Student: The target is a VOC family protein from Algihabitans, possibly just one domain of it: MQIDFPGLILFVEDYPACRRFYGETLGLAVVTEKTWDGGGLIAFAWGDTYLMIESGGKRQAEPDGSGSYSGGLPFILRLDVNDLEAPVARLEMAGIGLERRSYPWGEIAVFFDPNGTRLELKSPPTGDAGSGVR

The starting design is a 92-residue minibinder: PSLEELILEFEGILAKVATSPEAKKKAVKFLKKVIKAAEAEGNDDVAKKLKKVLKILEAVKPGEEGADNLVITVYLYAKRIRKQVRRERARQ

Where do they meet?

Tutor: On a patch of target strands, including V31 to K34, L41, A43, A45, T49 and Y50, bordered by loops carrying D4, F5, G47 and D48. The binder's helix 4 lays I72, Y75 and L76 across it, while its R80 and K83 form salt bridges with target D4 and D48. Binder K16 and T19 reach target E33 and K34. All structures and binding effects here are computed, not measured, and may be mistaken.

Student: Each candidate mutates the running best, initially the starting design. Binder K79, in helix 4, hydrogen-bonds to the backbone of target G47. Suppose I say K79H would impair recognition. True?

Tutor: Not true; recognition is predicted to improve. H79 hydrogen-bonds to target D48 instead, and binder K83 now also rests against D48. The shorter, stiffer histidine may suit this loop better than a flexible lysine. This becomes the running best.

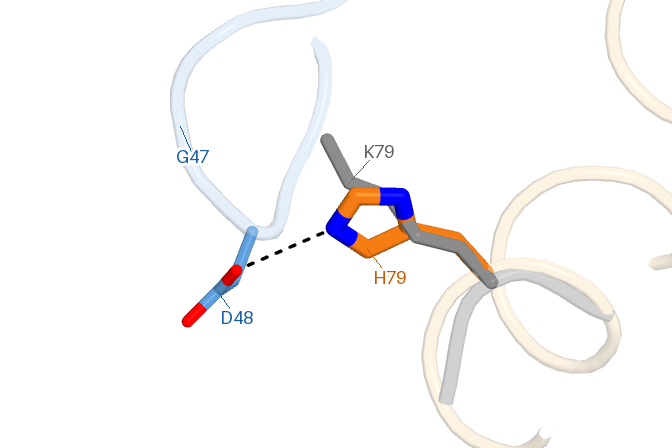
K79H beside target G47 and D48, with the old side chain gray, the new one orange and target residues blue. These views use one predicted model apiece and draw its polar contacts as dashes; some don't hold up in repeat predictions, and the text doesn't count them.

Student: Give me a call on K16Q/T19V/S20D: keep, cut, or indifferent? K16, in helix 1, forms a salt bridge with target E33. In the following loop, T19 touches target K34 and S20 has no lasting contact.

Tutor: Keep; predicted binding improves. Q16 hydrogen-bonds to E33, V19 lies against K34, and D20 stays clear of the target. Valine may suit the nonpolar stem of that lysine, but no single mutation can take the credit. All three join the running best.

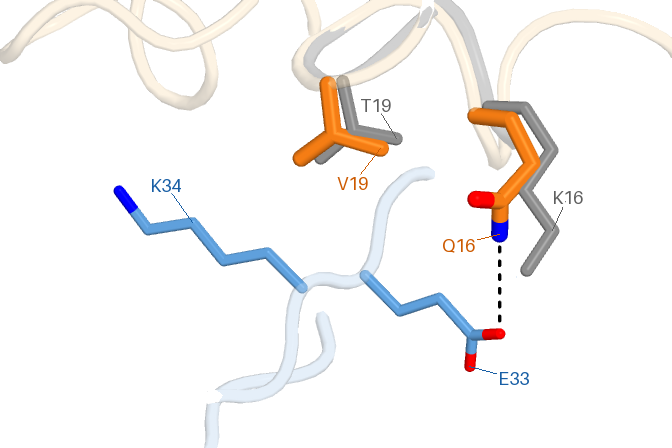
T19V and K16Q with target E33 and K34.

Student: If K52E/D68P/H79K were made, would binding suffer? K52, in helix 3, has no target partner. D68, in helix 4, pairs with target K34 and touches L41, and H79 bonds to target D48.

Tutor: Yes, predicted binding suffers badly. E52 makes no contact, P68 touches K34 and L41 without the salt bridge, and K79 returns to the G47 backbone. Losing the charge pair and undoing the helpful histidine could both contribute.

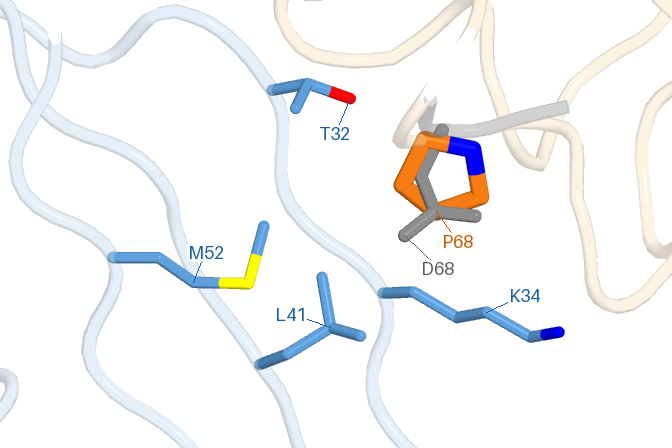
D68P among target T32, K34, L41 and M52.

Student: A15, in helix 1, shares a backbone-to-backbone hydrogen bond with target E33, and loop residue G63 has no steady partner. A15V/G63N would impair recognition. True?

Tutor: Not true; modelled recognition stays steady. V15 keeps the backbone bond and adds contact with target V30, while N63 engages nothing. Valine apparently fits without adding much, so the running best stands.

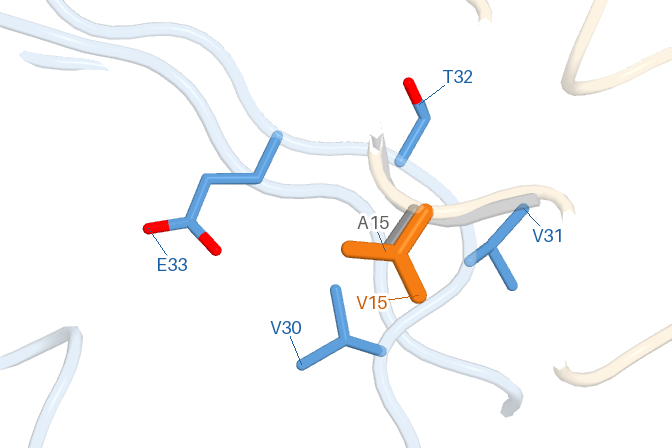
A15V alongside target V30, V31, T32 and E33.

Student: I56, in helix 3, makes no lasting contact with the target. What's your call on I56L: keep, cut, or indifferent?

Tutor: Indifferent; computed binding is flat. L56 is also away from the target, and the binder probably absorbs such a similar side chain easily. It isn't carried forward.

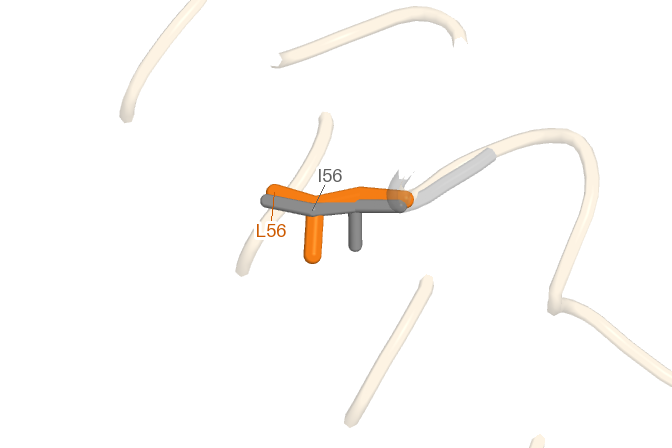
I56L, with no target residue near enough to draw.

Student: L76, in helix 4, sits against target F5, T49 and Y50. Would binding suffer with L76Y?

Tutor: Yes, the prediction is a large loss. Y76 keeps those neighbors, reaches target D48, and hydrogen-bonds to the backbone of target W46 and T49. But binder H79 no longer rests against D48, and binder R80 loses its bond to the target's D4 backbone and its contact with F5. The larger ring may win its contacts by displacing its neighbors.

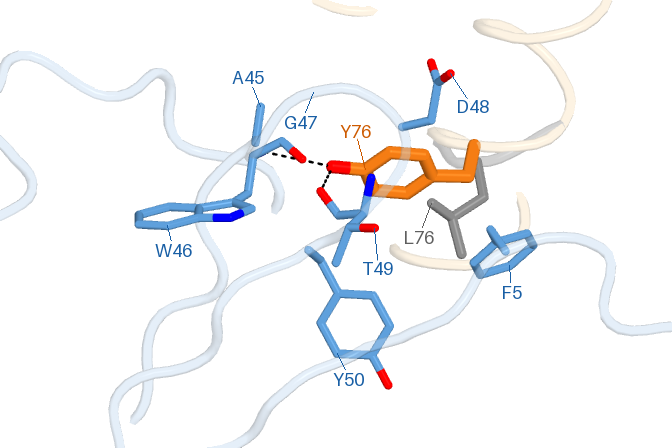
L76Y with target F5, W46, D48, T49 and Y50.

Student: Q16 bonds to target E33. In helix 4, I72 nestles against target T32, A43 and Y50, and K83 pairs with target D48. Q16R/I72K/K83Y would impair recognition. True?

Tutor: True, and severely, by prediction. No reliable binding arrangement emerges, so I can't describe new contacts. Putting a charge into I72's largely nonpolar seat is a plausible cause, as is removing K83's charge, but the effects can't be separated.

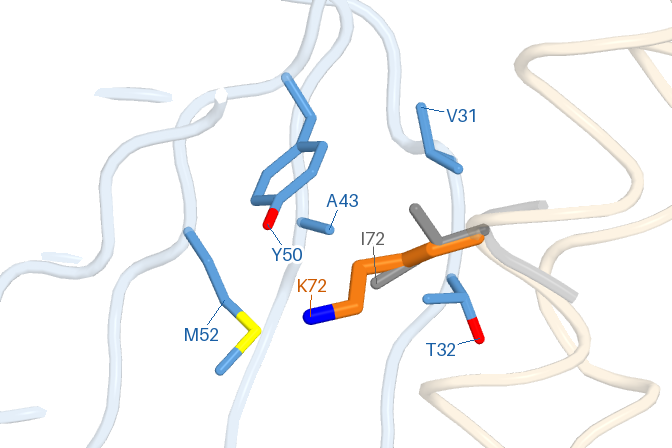
I72K with target V31, T32, A43, Y50 and M52.

Student: Keep, cut, or indifferent on Q16G/N69D/H79K? Q16 and H79 hydrogen-bond to target E33 and D48 respectively, and N69, in helix 4, has no steady contact.

Tutor: Cut; expected binding drops sharply. G16 and D69 have no partner, and K79 goes back to the G47 backbone. Binder A15 loses its backbone bond to E33, and binder R80 its salt bridge to target D4. The interface seems to loosen at both ends, though this candidate can't apportion the blame.

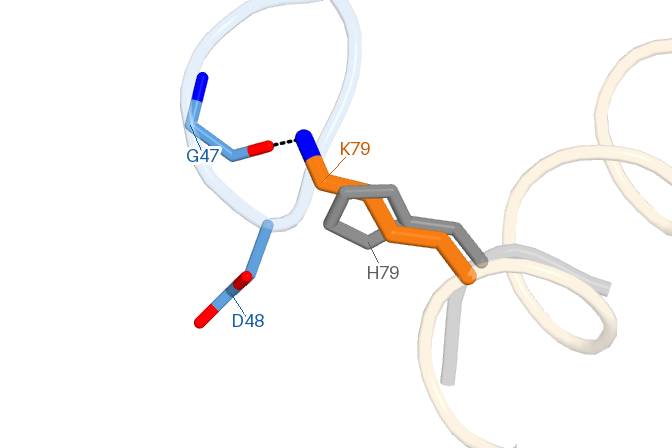
H79K near target G47 and D48.

Student: L14, in helix 1, only grazes target V31 and T32. A15 has its backbone bond to target E33, and Y77, in helix 4, leans on target F5. If L14K/A15F/Y77F were made, would binding suffer?

Tutor: Yes, heavily, in the model. K14 bonds to the backbone of target V30 and touches V31, and F77 still meets F5. F15 lies against V30 and E33, but the backbone bond is gone. Its bulk may hold the backbones apart, and losing L14 might also disturb the binder's fold.

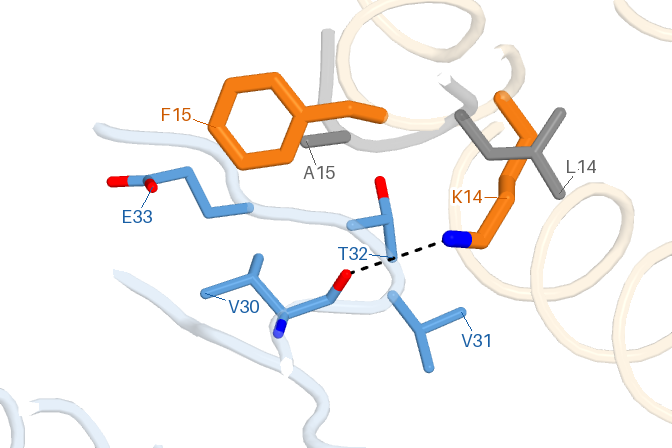
A15F and L14K against target V30, V31, T32 and E33.

Student: Take those same A15 and Y77 contacts, plus loop residue A18, which just brushes target T32. I say A15L/A18L/Y77Q would impair recognition. True?

Tutor: True; predicted recognition is greatly impaired, and the complex is too uncertain to read contacts from. Two larger side chains could crowd the target strand, while glutamine removes an aromatic partner for F5. Both explanations are conjecture.

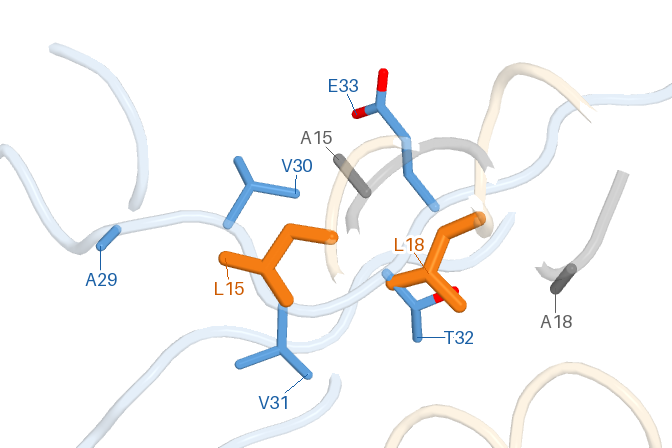
A15L and A18L, laid onto the earlier design's pose, with target A29 through E33.

Student: Give me a call on K52D, at that helix 3 position with no target partner.

Tutor: Indifferent; predicted binding is level. D52 has no partner either, so reversing this charge seems to matter little. That hints that K52E was not the trouble in K52E/D68P/H79K. The running best keeps K52.

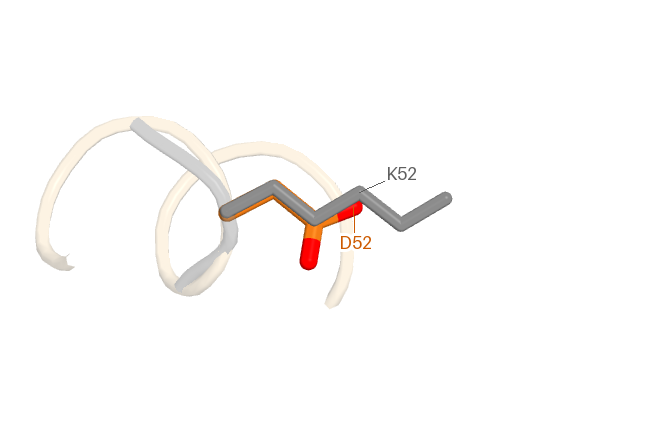
K52D, with no target residue within drawing range.

Student: L76 touches target F5, T49 and Y50, and H79 bonds to target D48. R80 holds target D4 by a salt bridge and a backbone bond, and touches F5. Would binding suffer under L76R/H79N/R80V?

Tutor: Yes, it is predicted to fall steeply, with no dependable placement on the target. The set puts a charge into a hydrophobic contact and removes the charge facing D4. Either could hurt, and H79N's share is unknown.

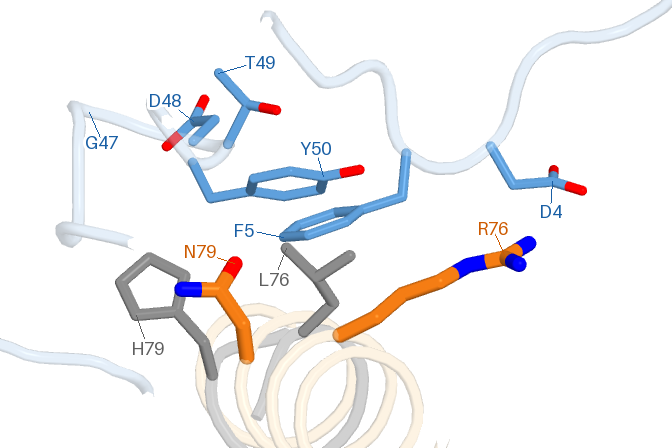
L76R and H79N with target D4, F5, G47, D48, T49 and Y50.

Student: Q16 hydrogen-bonds to target E33. Q16G by itself would impair recognition. True?

Tutor: True; the computed loss is large. G16 makes no steady contact, and binder A15's backbone bond to E33 goes too. Glycine removes the bonding side chain and may loosen the end of helix 1. This mutation alone could account for the earlier drop with Q16G/N69D/H79K.

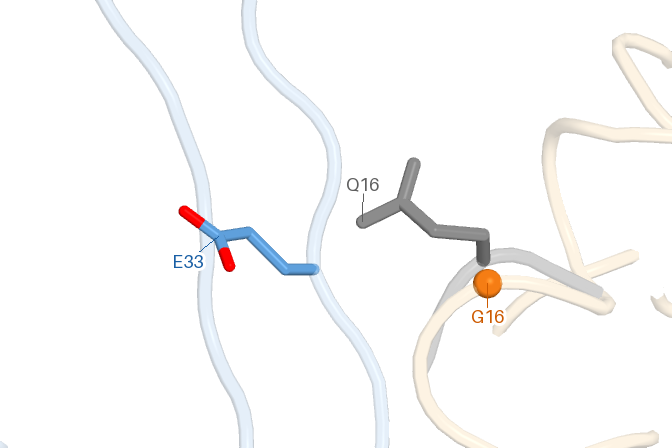
Q16G next to target E33.

Student: And A15L alone, where alanine makes that backbone bond to target E33: keep, cut, or indifferent?

Tutor: Cut; modelled binding is much worse. L15 touches target V30, but the backbone bond disappears, and binder V71 loses contact with target T32. Valine preserves the bond, whereas leucine and phenylalanine both lack it, which suggests a size limit here.

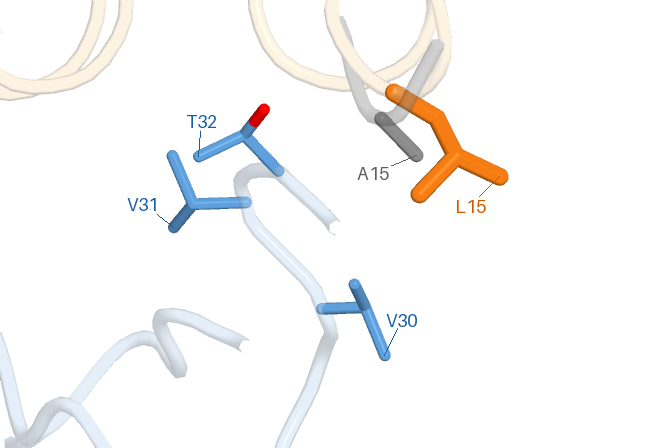
A15L beside target V30, V31 and T32.

Student: If L76V were made, shortening the side chain that meets target F5, T49 and Y50, would binding suffer?

Tutor: No, it is expected to hold steady. V76 retains only F5, and binder R80 slips away from that ring, so those lost contacts appear dispensable. This position seems to accept a smaller hydrophobic residue more readily than a bulky tyrosine. The running best keeps leucine.

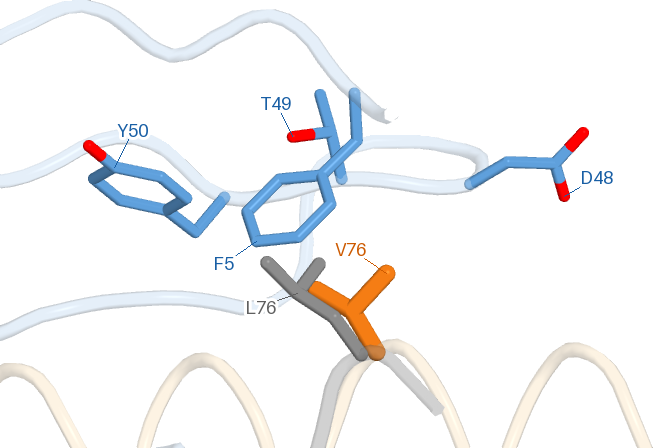
L76V with target F5, D48, T49 and Y50.

Student: K26, in helix 2, and K52 and E58, in helix 3, all lack steady target contacts. K26Q/K52G/E58K would impair recognition. True?

Tutor: Not true; predicted recognition is about the same. The replacements also stay off the target, which probably explains the indifference. None is carried forward.

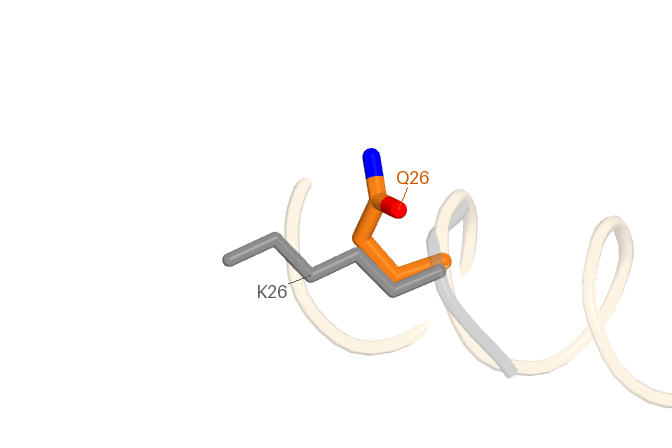
K26Q, with no target residue close enough to show.

Student: T73 and R89 are both in helix 4, and neither has a lasting target contact. Your call on T73K/R89E?

Tutor: Keep; computed binding improves. K73 reaches target F5, perhaps laying its long nonpolar stem against the ring, while E89 has no partner. Meanwhile binder D68 leaves target L41, L76 leaves target Y50, and H79 loses its hydrogen bond to target D48. The contacts therefore don't fully explain the gain, and neither mutation is isolated. This is the new running best.

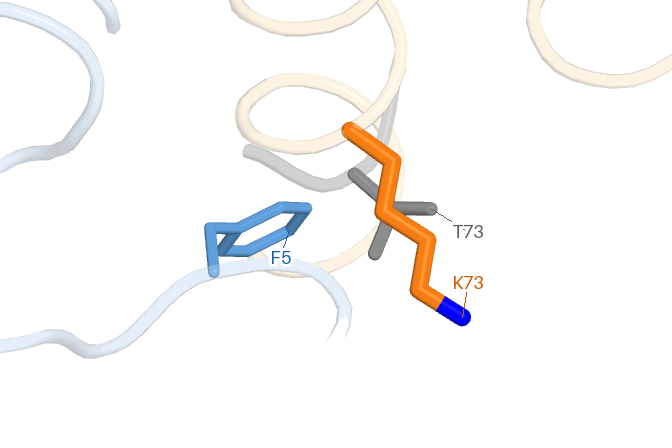
T73K near target F5.

Student: On this new background, would binding suffer with K52D? K52 still has no target partner.

Tutor: No, it should again hold steady, by prediction. D52 stays out of contact, and although binder R80 gains a touch on target D4, that brings no evident benefit. The running best is unchanged.

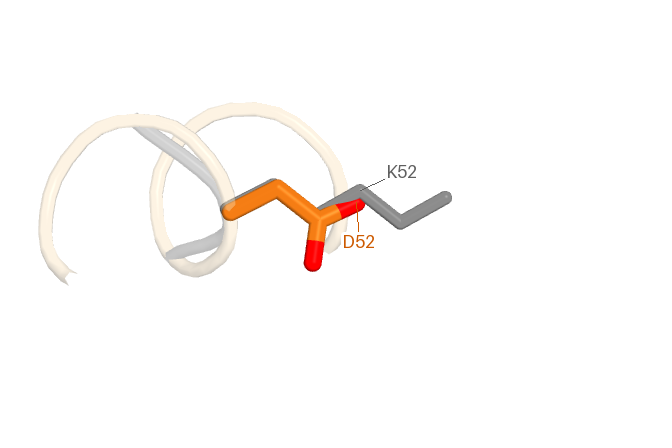
K52D, without any target residue near enough to draw.

Student: E22, in helix 2, has no steady contact with the target. E22K would impair recognition. True?

Tutor: Not true; modelled recognition hardly moves. K22 finds no partner either, so its charge probably matters little to the target. The mutation is left out.

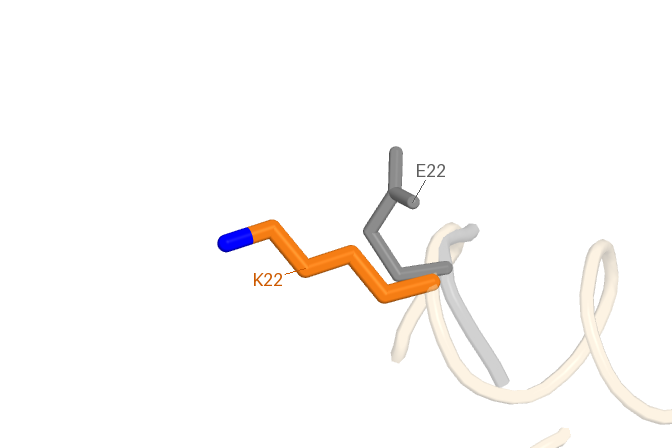
E22K, with no target residue in drawing range.

Student: Which design comes out best overall?

Tutor: The one carrying K16Q/T19V/S20D/T73K/K79H/R89E. Its predicted binding is far better than the starting design's, and its interface is modelled with confidence. Its sequence is: PSLEELILEFEGILAQVAVDPEAKKKAVKFLKKVIKAAEAEGNDDVAKKLKKVLKILEAVKPGEEGADNLVIKVYLYAHRIRKQVRREEARQ

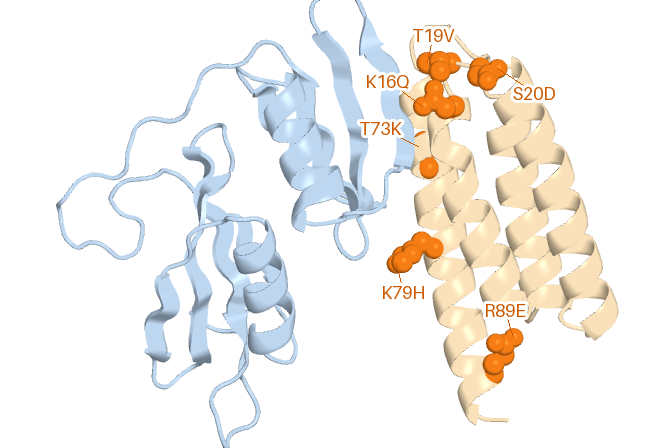
The whole final complex, with the target pale blue, the binder pale orange, and side chains that differ from the start as orange spheres.

Student: So what does this target want from a binder?

Tutor: The predictions favor a mostly hydrophobic face on helix 4. Binder V71, I72 and Y75 cover target V31, T32, A43, A45 and Y50, while binder I72, K73, L76 and Y77 gather around target F5. Position 76 does well with a modest aliphatic side chain, leucine or valine.

Around that face, they favor polar partners: binder D68 for target K34, K83 for target D48, and Y77 and R80 hydrogen-bonding to target D4. Near the target's E33 and K34, they favor alanine or valine at binder position 15, preserving the backbone bond, with V19 resting against K34. They also prefer histidine to lysine at 79 and glutamine to glycine at 16, although neither residue shows a steady contact in the final model.

Avoid bulk at 15, glycine at 16 and tyrosine at 76. Charges at 72 or 76 and proline at 68 look risky too, though they appear only alongside other mutations. The changes tried at 22, 26, 52, 56 and 58, away from the target, offer no predicted gain.